The target is a bacterial cupin.

Target sequence: MIEKYNIFDEIPIDKNQEIFFEIFKNEKIKIEKIVSNGQKSPENFWYEQEKSEYILLLEGFAILQFEDFEVELKKGDCLNIKAFQKHRVKFTSLDEPTIWFAVFY

Starting minibinder sequence: HFQATAEQMAVVMALGEEILEEGGTPETLDDYLERIERELEEAAFTPEQRRQARRMIKNFLEAQQ

Backbone model:
Amino acid sequence: MIEKYNIFDEIPIDKNQEIFFEIFKNEKIKIEKIVSNGQKSPENFWYEQEKSEYILLLEGFAILQFEDFEVELKKGDCLNIKAFQKHRVKFTSLDEPTIWFAVFY
Amino acid sequence: HFQATAEQMAVVMALGEEILEEGGTPETLDDYLERIERELEEAAFTPEQRRQARRMIKNFLEAQQ
């Protein structure tokens, strides 16, 4: 069976937390849609994930912070976060949703 | 990204801050593991999420050094 899904269906506005939608999962990868509405990582808390994460920003604006540098992300920007690479979300837009397409591998 | 609800993230933050106040360090984190696992389990974290949360707590403690 072919299951079609439009990423722009279901764009919730939740000011208290990011919303995660599982798009696809098998034994090797997980694909998520993530919707942020101004959320950012707590001060001094750094993510350090067992899986690599490939990110595409579909809408909005974000700033990712790595140990030695920051990366600004706008619509269309892609990047790969390697497994165990420390990072945190420094900023996501307050006046529009930020939509992430993330592949964990 | 770390998949967690606001309530779940609050638990991780509270653990990090409490352990710091008790004198915990990245090197002594093992002394707190039973407590950490218990509280994360009670907050409905999966095993994978608990491993990530523990690394986040360790990284928080490292940032204080």

Every structure and every effect on binding described here comes from computation, not from an experiment.

Step 1 makes Q3R+M13E+E37D+Q52E in the starting binder, which is the first parent sequence. Gln3, in the N-terminal loop, rests on target Phe20, Met13 in helix 1 on target Pro42 and Phe45, and Gln52 in helix 3 on target Gln49. Glu37 in helix 2 has no lasting contact. In this binder, the edits are predicted to reduce binding sharply. Arg3 pairs with target Glu32 but sits near target Lys30, Glu52 turns to target Tyr47, and binder His1 loses backbone hydrogen bonds to target Gln49 and Glu53. Charge repulsion at Arg3, or the acid of Glu13 on a nonpolar patch, may contribute.

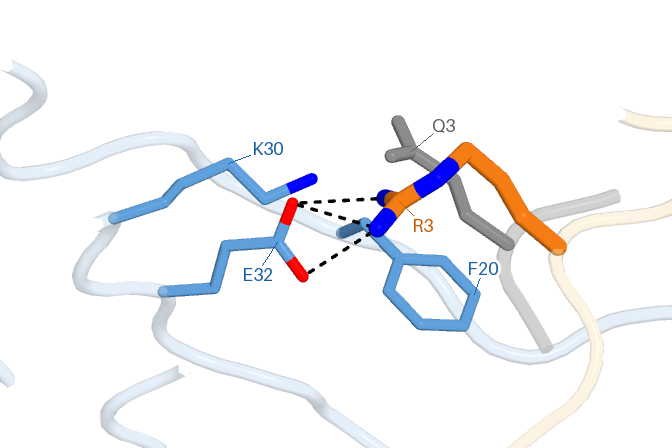
Q3R, with the old side chain in gray, the new one in orange, and target Phe20, Lys30 and Glu32 in blue. Dashes in these pictures mark polar contacts in a single prediction; the text follows the consensus of the predictions, so the two can differ.

Step 2 is A6Y. Ala6, in helix 1, lies against target Gln17 and makes a backbone hydrogen bond to it. It seems that A6Y, placed in the parent sequence, is unfavorable to predicted binding. Tyr6 keeps the hydrogen bond but loses the packing, suggesting that the ring fits this spot less well than a methyl group.

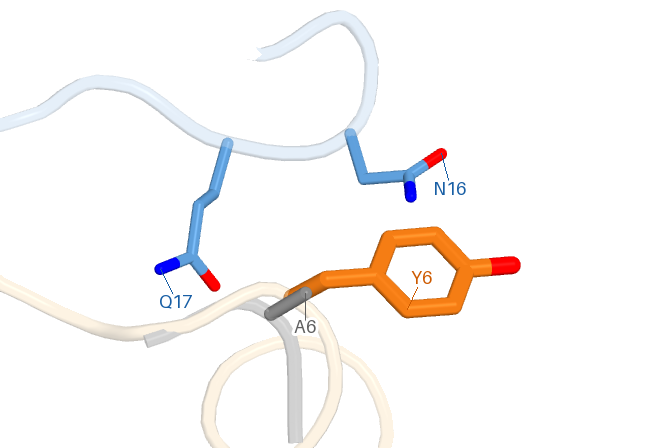
A6Y beside target Asn16 and Gln17.

Step 3 puts R55Y+F60I into helix 3. Arg55 forms a salt bridge with target Glu50 and hydrogen-bonds to the backbone of target Glu48, while Phe60 covers target Asn44 and Phe45. Carrying both edits, the binder is expected to be far weaker than the parent sequence. It cannot be placed reliably on the target, so its contacts are unknown. Losing either the positive charge or the aromatic packing could be responsible.

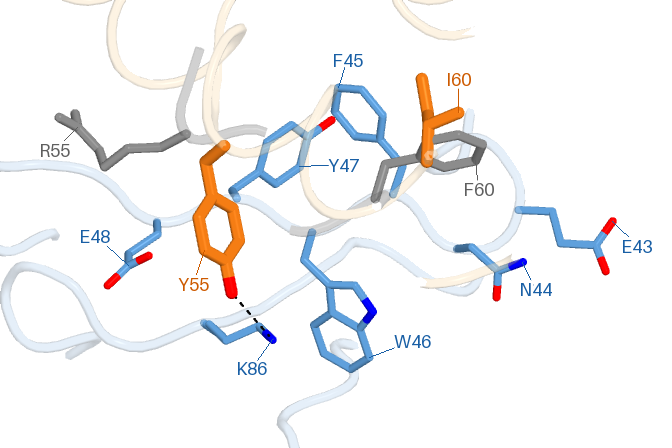
R55Y+F60I with target Asn44, Phe45, Trp46, Tyr47 and Glu48.

Step 4 tries F2L+Q3L+Q52M+E62I. Binder Phe2, Gln3 and Gln52 lie on target Tyr47, Phe20 and Gln49 respectively, and Glu62 in helix 3 pairs with target Lys86. Swapped into the parent sequence, the set greatly impairs modelled binding. Met52 spreads across target Tyr47, Glu48 and Gln49, but the leucines only graze the target and Ile62 makes no stable contact. The added packing apparently cannot offset a looser N-terminal loop and a missing salt bridge.

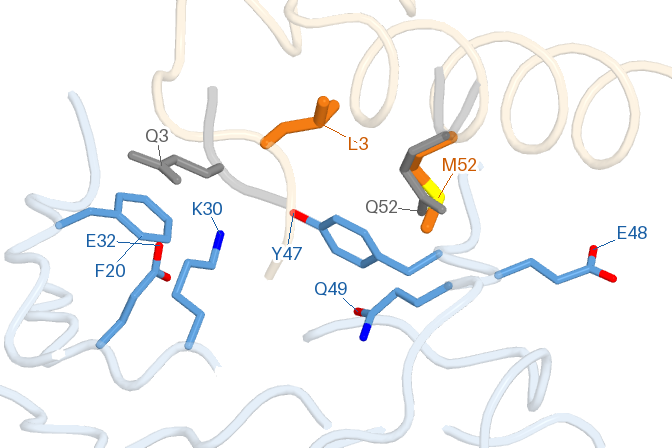
Q52M and Q3L among target Phe20, Tyr47, Glu48 and Gln49.

Step 5, F2I+R51P, replaces the ring on target Tyr47 and a helix 3 arginine paired with target Glu50. The computed consequence for complex formation is a loss. Ile2 still reaches target Tyr47 and adds Gln49, but neither Pro51 nor binder Arg55 holds target Glu50. Proline removes a charge and may also distort the helix that carries Arg55.

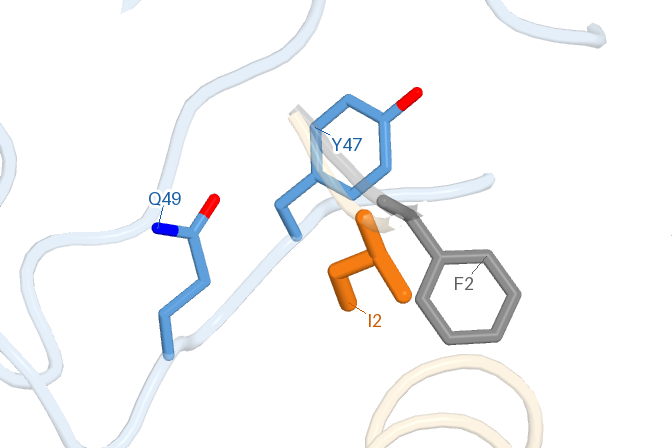
F2I next to target Tyr47 and Gln49.

Step 6 makes Q3P alone, at the loop residue lying on target Phe20. In this binder, Q3P reduces predicted binding. Pro3 stays on that ring, yet binder His1 loses backbone hydrogen bonds to target Gln49 and Glu53, and Ala6 shifts its backbone bond from target Gln17 to Asn16. Proline's restricted backbone probably pulls its neighbors out of position.

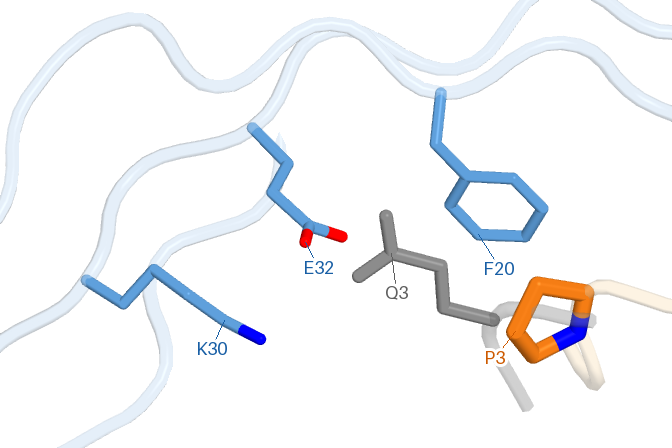
Q3P with target Phe20, Lys30 and Glu32.

Step 7 combines F2E+A4E+A6L+R51N. Phe2 contacts target Tyr47, Ala4 brushes target Phe20, Ala6 sits on target Gln17, and Arg51 pairs with target Glu50. The combination seems unfavorable to modelled binding when placed in the parent sequence. Glu2 moves to target Gln49, Glu4 hydrogen-bonds to target Tyr47, and Leu6 keeps the alanine's contacts. Asn51 cannot keep the salt bridge, and binder His1 comes off target Phe20 and Ile34. Either loss could outweigh the new bonds.

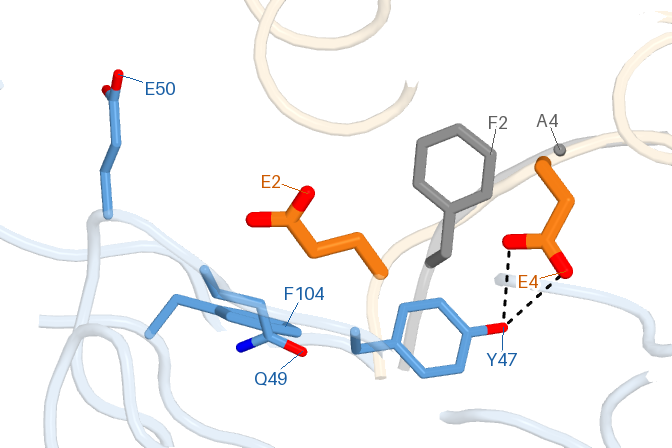
F2E and A4E near target Tyr47, Gln49, Glu50 and Phe104.

Step 8 brings H1R+Q3N to the still unchanged parent sequence. His1 hydrogen-bonds to target Glu18 and nestles against target Phe20, Ile34 and Trp100, while Gln3 also touches Phe20. Carrying this pair, the binder is predicted to be stronger, and it becomes the parent sequence. Arg1 forms a salt bridge with target Glu18, lies against target Ile34, Tyr47, Val89 and Trp100, and retains the backbone hydrogen bonds. Asn3 stays on target Phe20. Arginine's long stem and charged tip plausibly suit a nonpolar pocket with an acid beside it, although neither edit is tested alone.

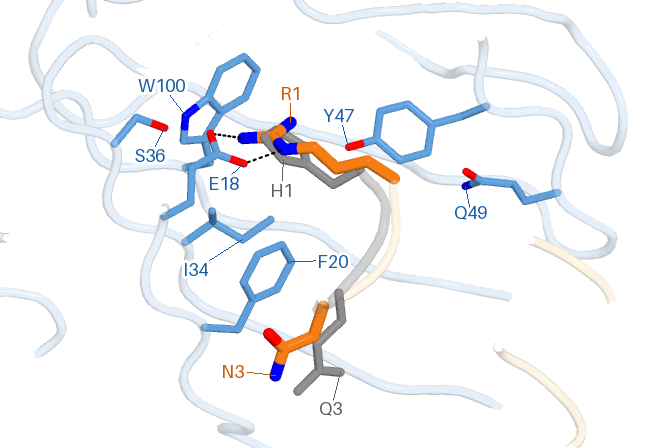
H1R+Q3N among target Glu18, Phe20, Ile34, Tyr47 and Trp100.

Step 9 is R1V+T5N+R51H+F60Y. Arg1 and Arg51 pair with target Glu18 and Glu50, loop residue Thr5 skims target Gln17, and Phe60 covers target Asn44 and Phe45. Swapped into the parent sequence, these edits severely impair computed binding. Asn5 and Tyr60 keep much the same contacts, but Val1 has no salt bridge, and both His51 and binder Arg55 fail to pair with target Glu50. The lost charge pairs are a likely cause.

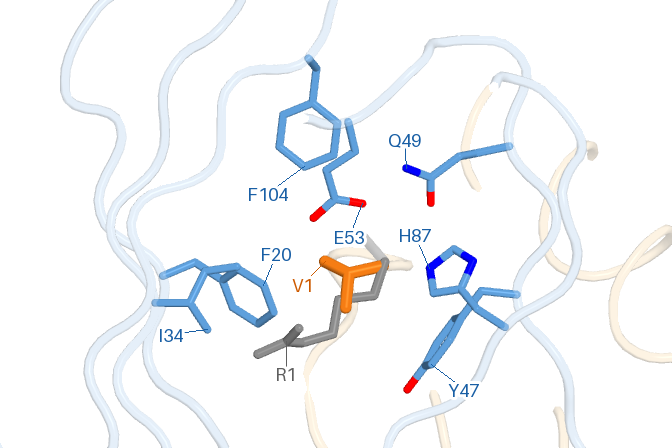
R1V with target Phe20, Ile34, Gln49, Glu53 and His87.

Step 10 applies A6L+E48F+R51W+Q64E. Ala6 bonds through the backbone to target Gln17. In helix 3, binder Glu48 and Gln64 lightly touch target Lys51 and Asn44, and binder Arg51 pairs with target Glu50. The predicted consequence for complex formation is a large loss. No dependable bound arrangement emerges to explain it, though removal of Arg51 is a feature shared with earlier losses.

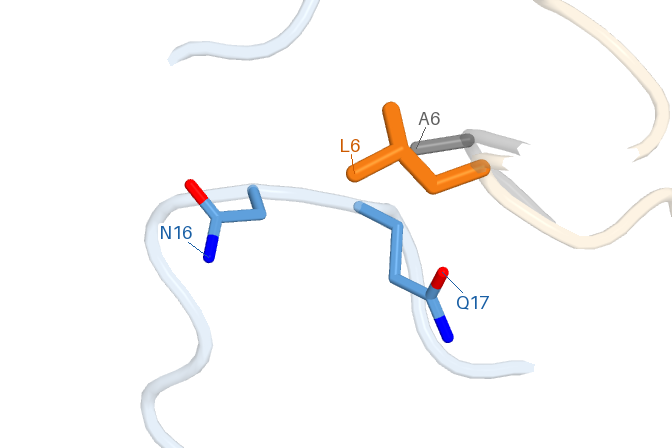
A6L beside target Asn16 and Gln17.

Step 11 isolates position 51 with R51F, replacing the arginine paired with target Glu50. In this binder, R51F is computed to reduce binding greatly. Phe51 finds no lasting partner, binder Arg55 switches from target Glu50 to target Glu48, and binder Asn59 loses its bond to the backbone of target Trp46. Arg51 may therefore help align helix 3 along this acidic loop, a role an uncharged ring does not appear to fill.

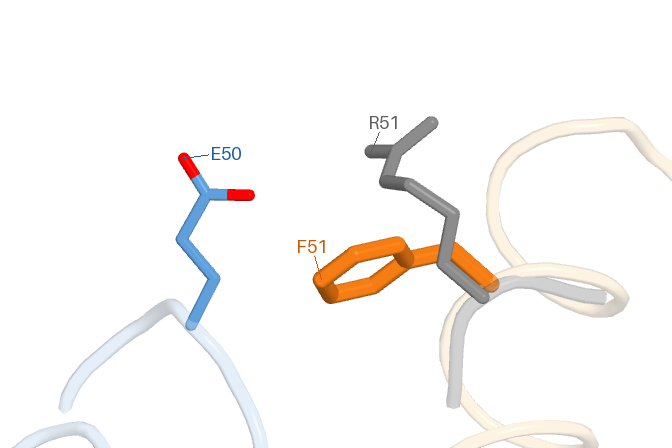
R51F and target Glu50.

Step 12 makes F2R+N3R+Y32K+R51A. Phe2 and Asn3 rest on target Tyr47 and Phe20, Arg51 pairs with target Glu50, and Tyr32 in helix 2 has no regular partner on the target. Placed in the parent sequence, the set seems very unfavorable to predicted binding. The binder shifts, with Arg2 landing on target Ile19 and Phe21, the other new residues making no stable contact, and Arg1 losing target Glu18, Ile34 and Tyr47. Dislodging Arg1 probably accounts for part of the drop.

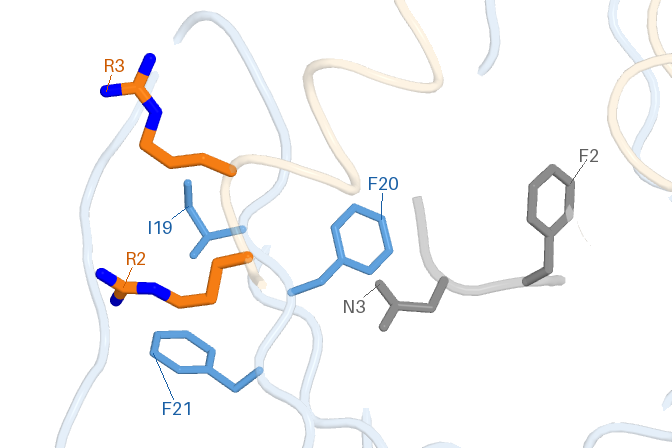
F2R and N3R by target Ile19, Phe20 and Phe21, with the old binder laid onto the new pose.

Step 13 tries E21A+T46D+M56L+Q64N. Met56 in helix 3 lies across target Phe45, Trp46 and Tyr47, and Gln64 grazes target Asn44. Binder Glu21 in helix 1 and Thr46 in a loop have no persistent contacts. Carrying these edits, the binder is expected to be stronger than the parent sequence, and all are carried forward. Leu56 meets the same aromatic residues and Asn64 remains marginal, while hydrogen bonds from Arg1 to target His87 and from Asn59 to target Lys86 disappear. The contacts do not explain the gain.

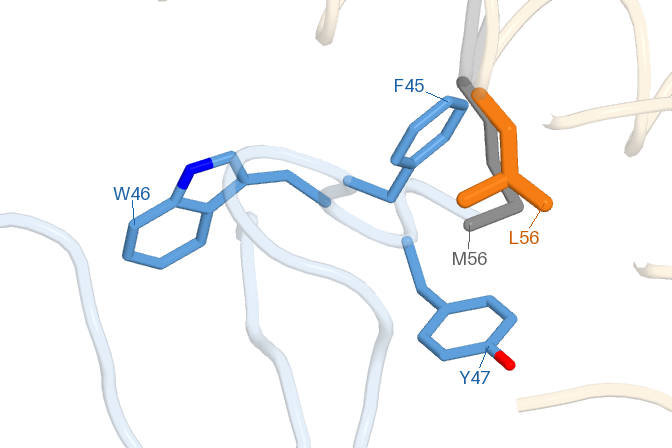
M56L against target Phe45, Trp46 and Tyr47.

Step 14 is M9W, in helix 1, where Met9 touches only target Pro42. Swapped into the parent sequence, M9W boosts predicted binding and is kept. Trp9 spans target Pro42, Phe45 and Tyr47, and binder Ala6 gains packing on target Asn16, although Leu56 gives up target Phe45 and Trp46. The broad indole likely covers this patch of rings more fully than a slender methionine can.

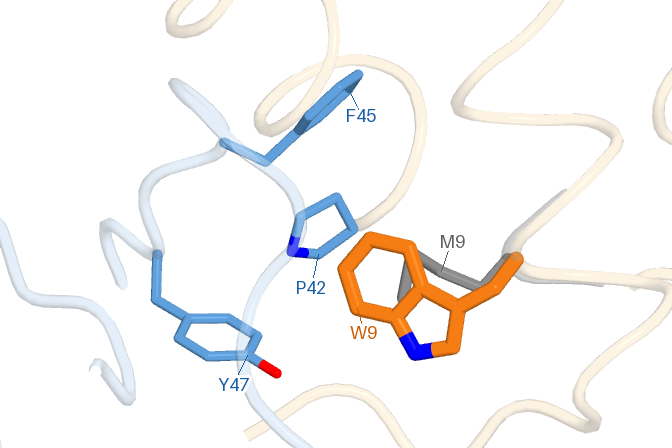
M9W with target Pro42, Phe45 and Tyr47.

Step 15 makes M13Q one helical turn along, where Met13 rests on target Pro42 and Phe45. The modelled consequence for complex formation is essentially no difference, so the parent sequence keeps methionine. Gln13 touches the same residues, suggesting that a neutral side chain of similar length is enough here.

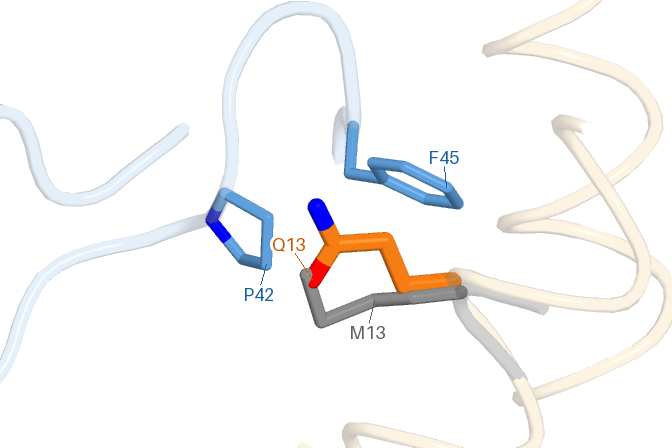
M13Q beside target Pro42 and Phe45.

Step 16 puts F2Y+T5V into the N-terminal loop, where Phe2 leans on target Tyr47 and Thr5 just reaches target Gln17. In this binder, the pair is predicted to reduce binding steeply. Both new residues keep those contacts, while binder Ala6 leaves target Asn16 and Arg55 trades its salt bridge from target Glu48 to Glu50. These modest changes do not explain so large a loss.

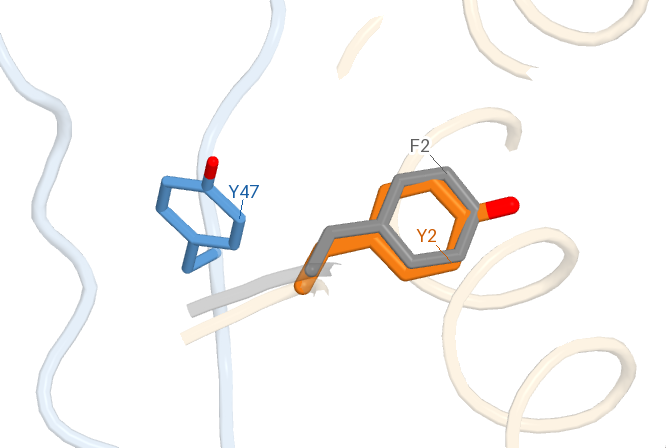
F2Y next to target Tyr47.

Step 17 combines A4E+L56M+F60H+E62Y. Ala4 skims target Gln17, Leu56 sits on target Tyr47, Phe60 covers target Asn44 and Phe45, and Glu62 pairs with target Lys86. In the parent sequence, the combination seems highly unfavorable to computed binding. Glu4 hardly engages, Met56 spans target Phe45 through Tyr47, and His60 stays on target Phe45 while bonding to the Asn44 backbone. Tyr62 has no salt bridge, and binder Asn59 loses its bond to target Trp46, so the end of helix 3 may be held less firmly.

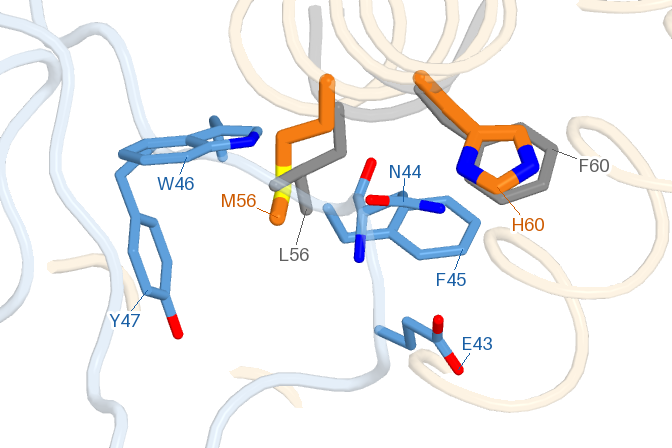
F60H and L56M along target Asn44, Phe45, Trp46 and Tyr47.

Step 18 is R1N+R55K+L56I+F60K. Arg1 occupies the pocket by target Glu18, Arg55 pairs with target Glu48, Leu56 contacts target Tyr47, and Phe60 lies on target Asn44 and Phe45. Carrying this set, the binder is predicted to be much weaker than the parent sequence. Its position is too uncertain for contacts to be read. Removing the pocket's charge pair and putting lysine against a nonpolar ring are both plausible costs.

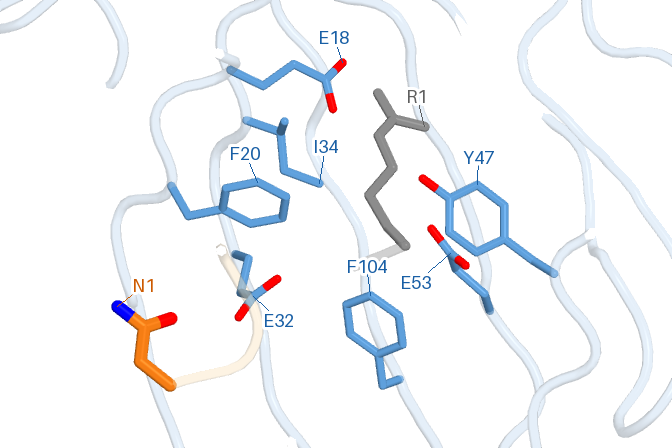
R1N near target Glu18, Phe20, Ile34 and Tyr47, with the variant laid onto the earlier design's pose.

Step 19 applies R1Y+N3W+W9Y+F60W. Arg1 pairs with target Glu18, Asn3 touches target Phe20, Trp9 covers target Pro42, Phe45 and Tyr47, and Phe60 meets target Asn44 and Phe45. Swapped into the parent sequence, the edits heavily impair modelled binding. No trustworthy complex is obtained. Tyr1 cannot form a salt bridge and the new tryptophans may crowd their sites, but the effects cannot be separated.

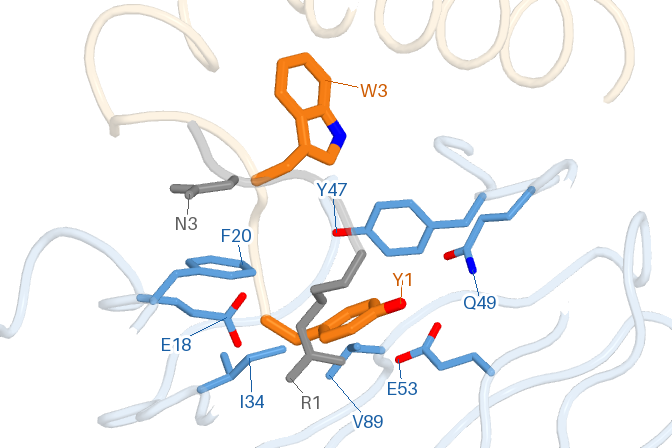
R1Y and N3W near target Glu18, Phe20, Ile34 and Tyr47, with the variant laid onto the earlier design's pose.

The best design is the one from step 14. It carries H1R+Q3N+M9W+E21A+T46D+M56L+Q64N, has a confidently modelled interface, and is predicted to bind far better than the starting binder.

Final sequence: RFNATAEQWAVVMALGEEILAEGGTPETLDDYLERIERELEEAAFDPEQRRQARRLIKNFLEANQ

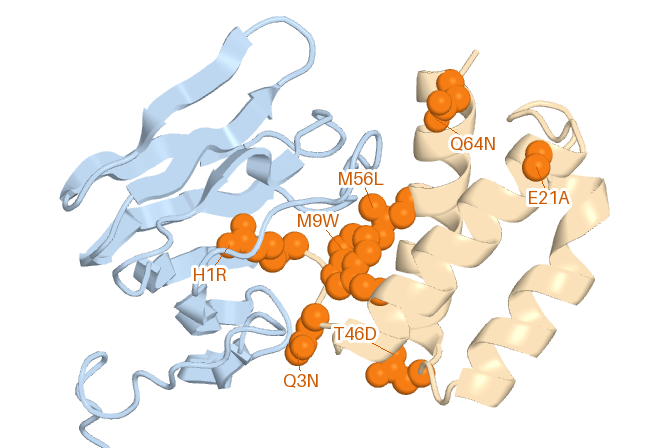
The whole final complex, with the target in pale blue, the binder in pale orange, and side chains that differ from the start as orange spheres.

The predictions favor a binder that anchors its N-terminus in the pocket formed by target Phe20, Ile34, Tyr47 and Trp100. Arginine at position 1 packs there while pairing with target Glu18. It is accompanied by Phe2 on target Tyr47, Asn3 on target Phe20, and a small Ala6 against target Asn16 and Gln17. Every design that replaces Phe2 fares worse, though always with other edits present.

They also favor broad nonpolar cover over target Pro42, Phe45 and Tyr47. Tryptophan at position 9 is the one gain traced to a single edit, and binder Val12, Met13, Leu56 and Phe60 complete the surface, with glutamine tolerated at 13. Along helix 3, the favored side chains complement the target's charges: Arg55 and Asn59 face target Glu48, and Glu62 faces target Lys86. Arg51 appears worth keeping too, even though its salt bridge to target Glu50 does not persist in the final model.

The clearest choices to avoid, each predicted to weaken binding alone, are proline at binder position 3, tyrosine at 6 and phenylalanine at 51. Combined edits also argue, less directly, against an acid at 13 and against giving up Arg1, Arg55, Phe60 or Glu62.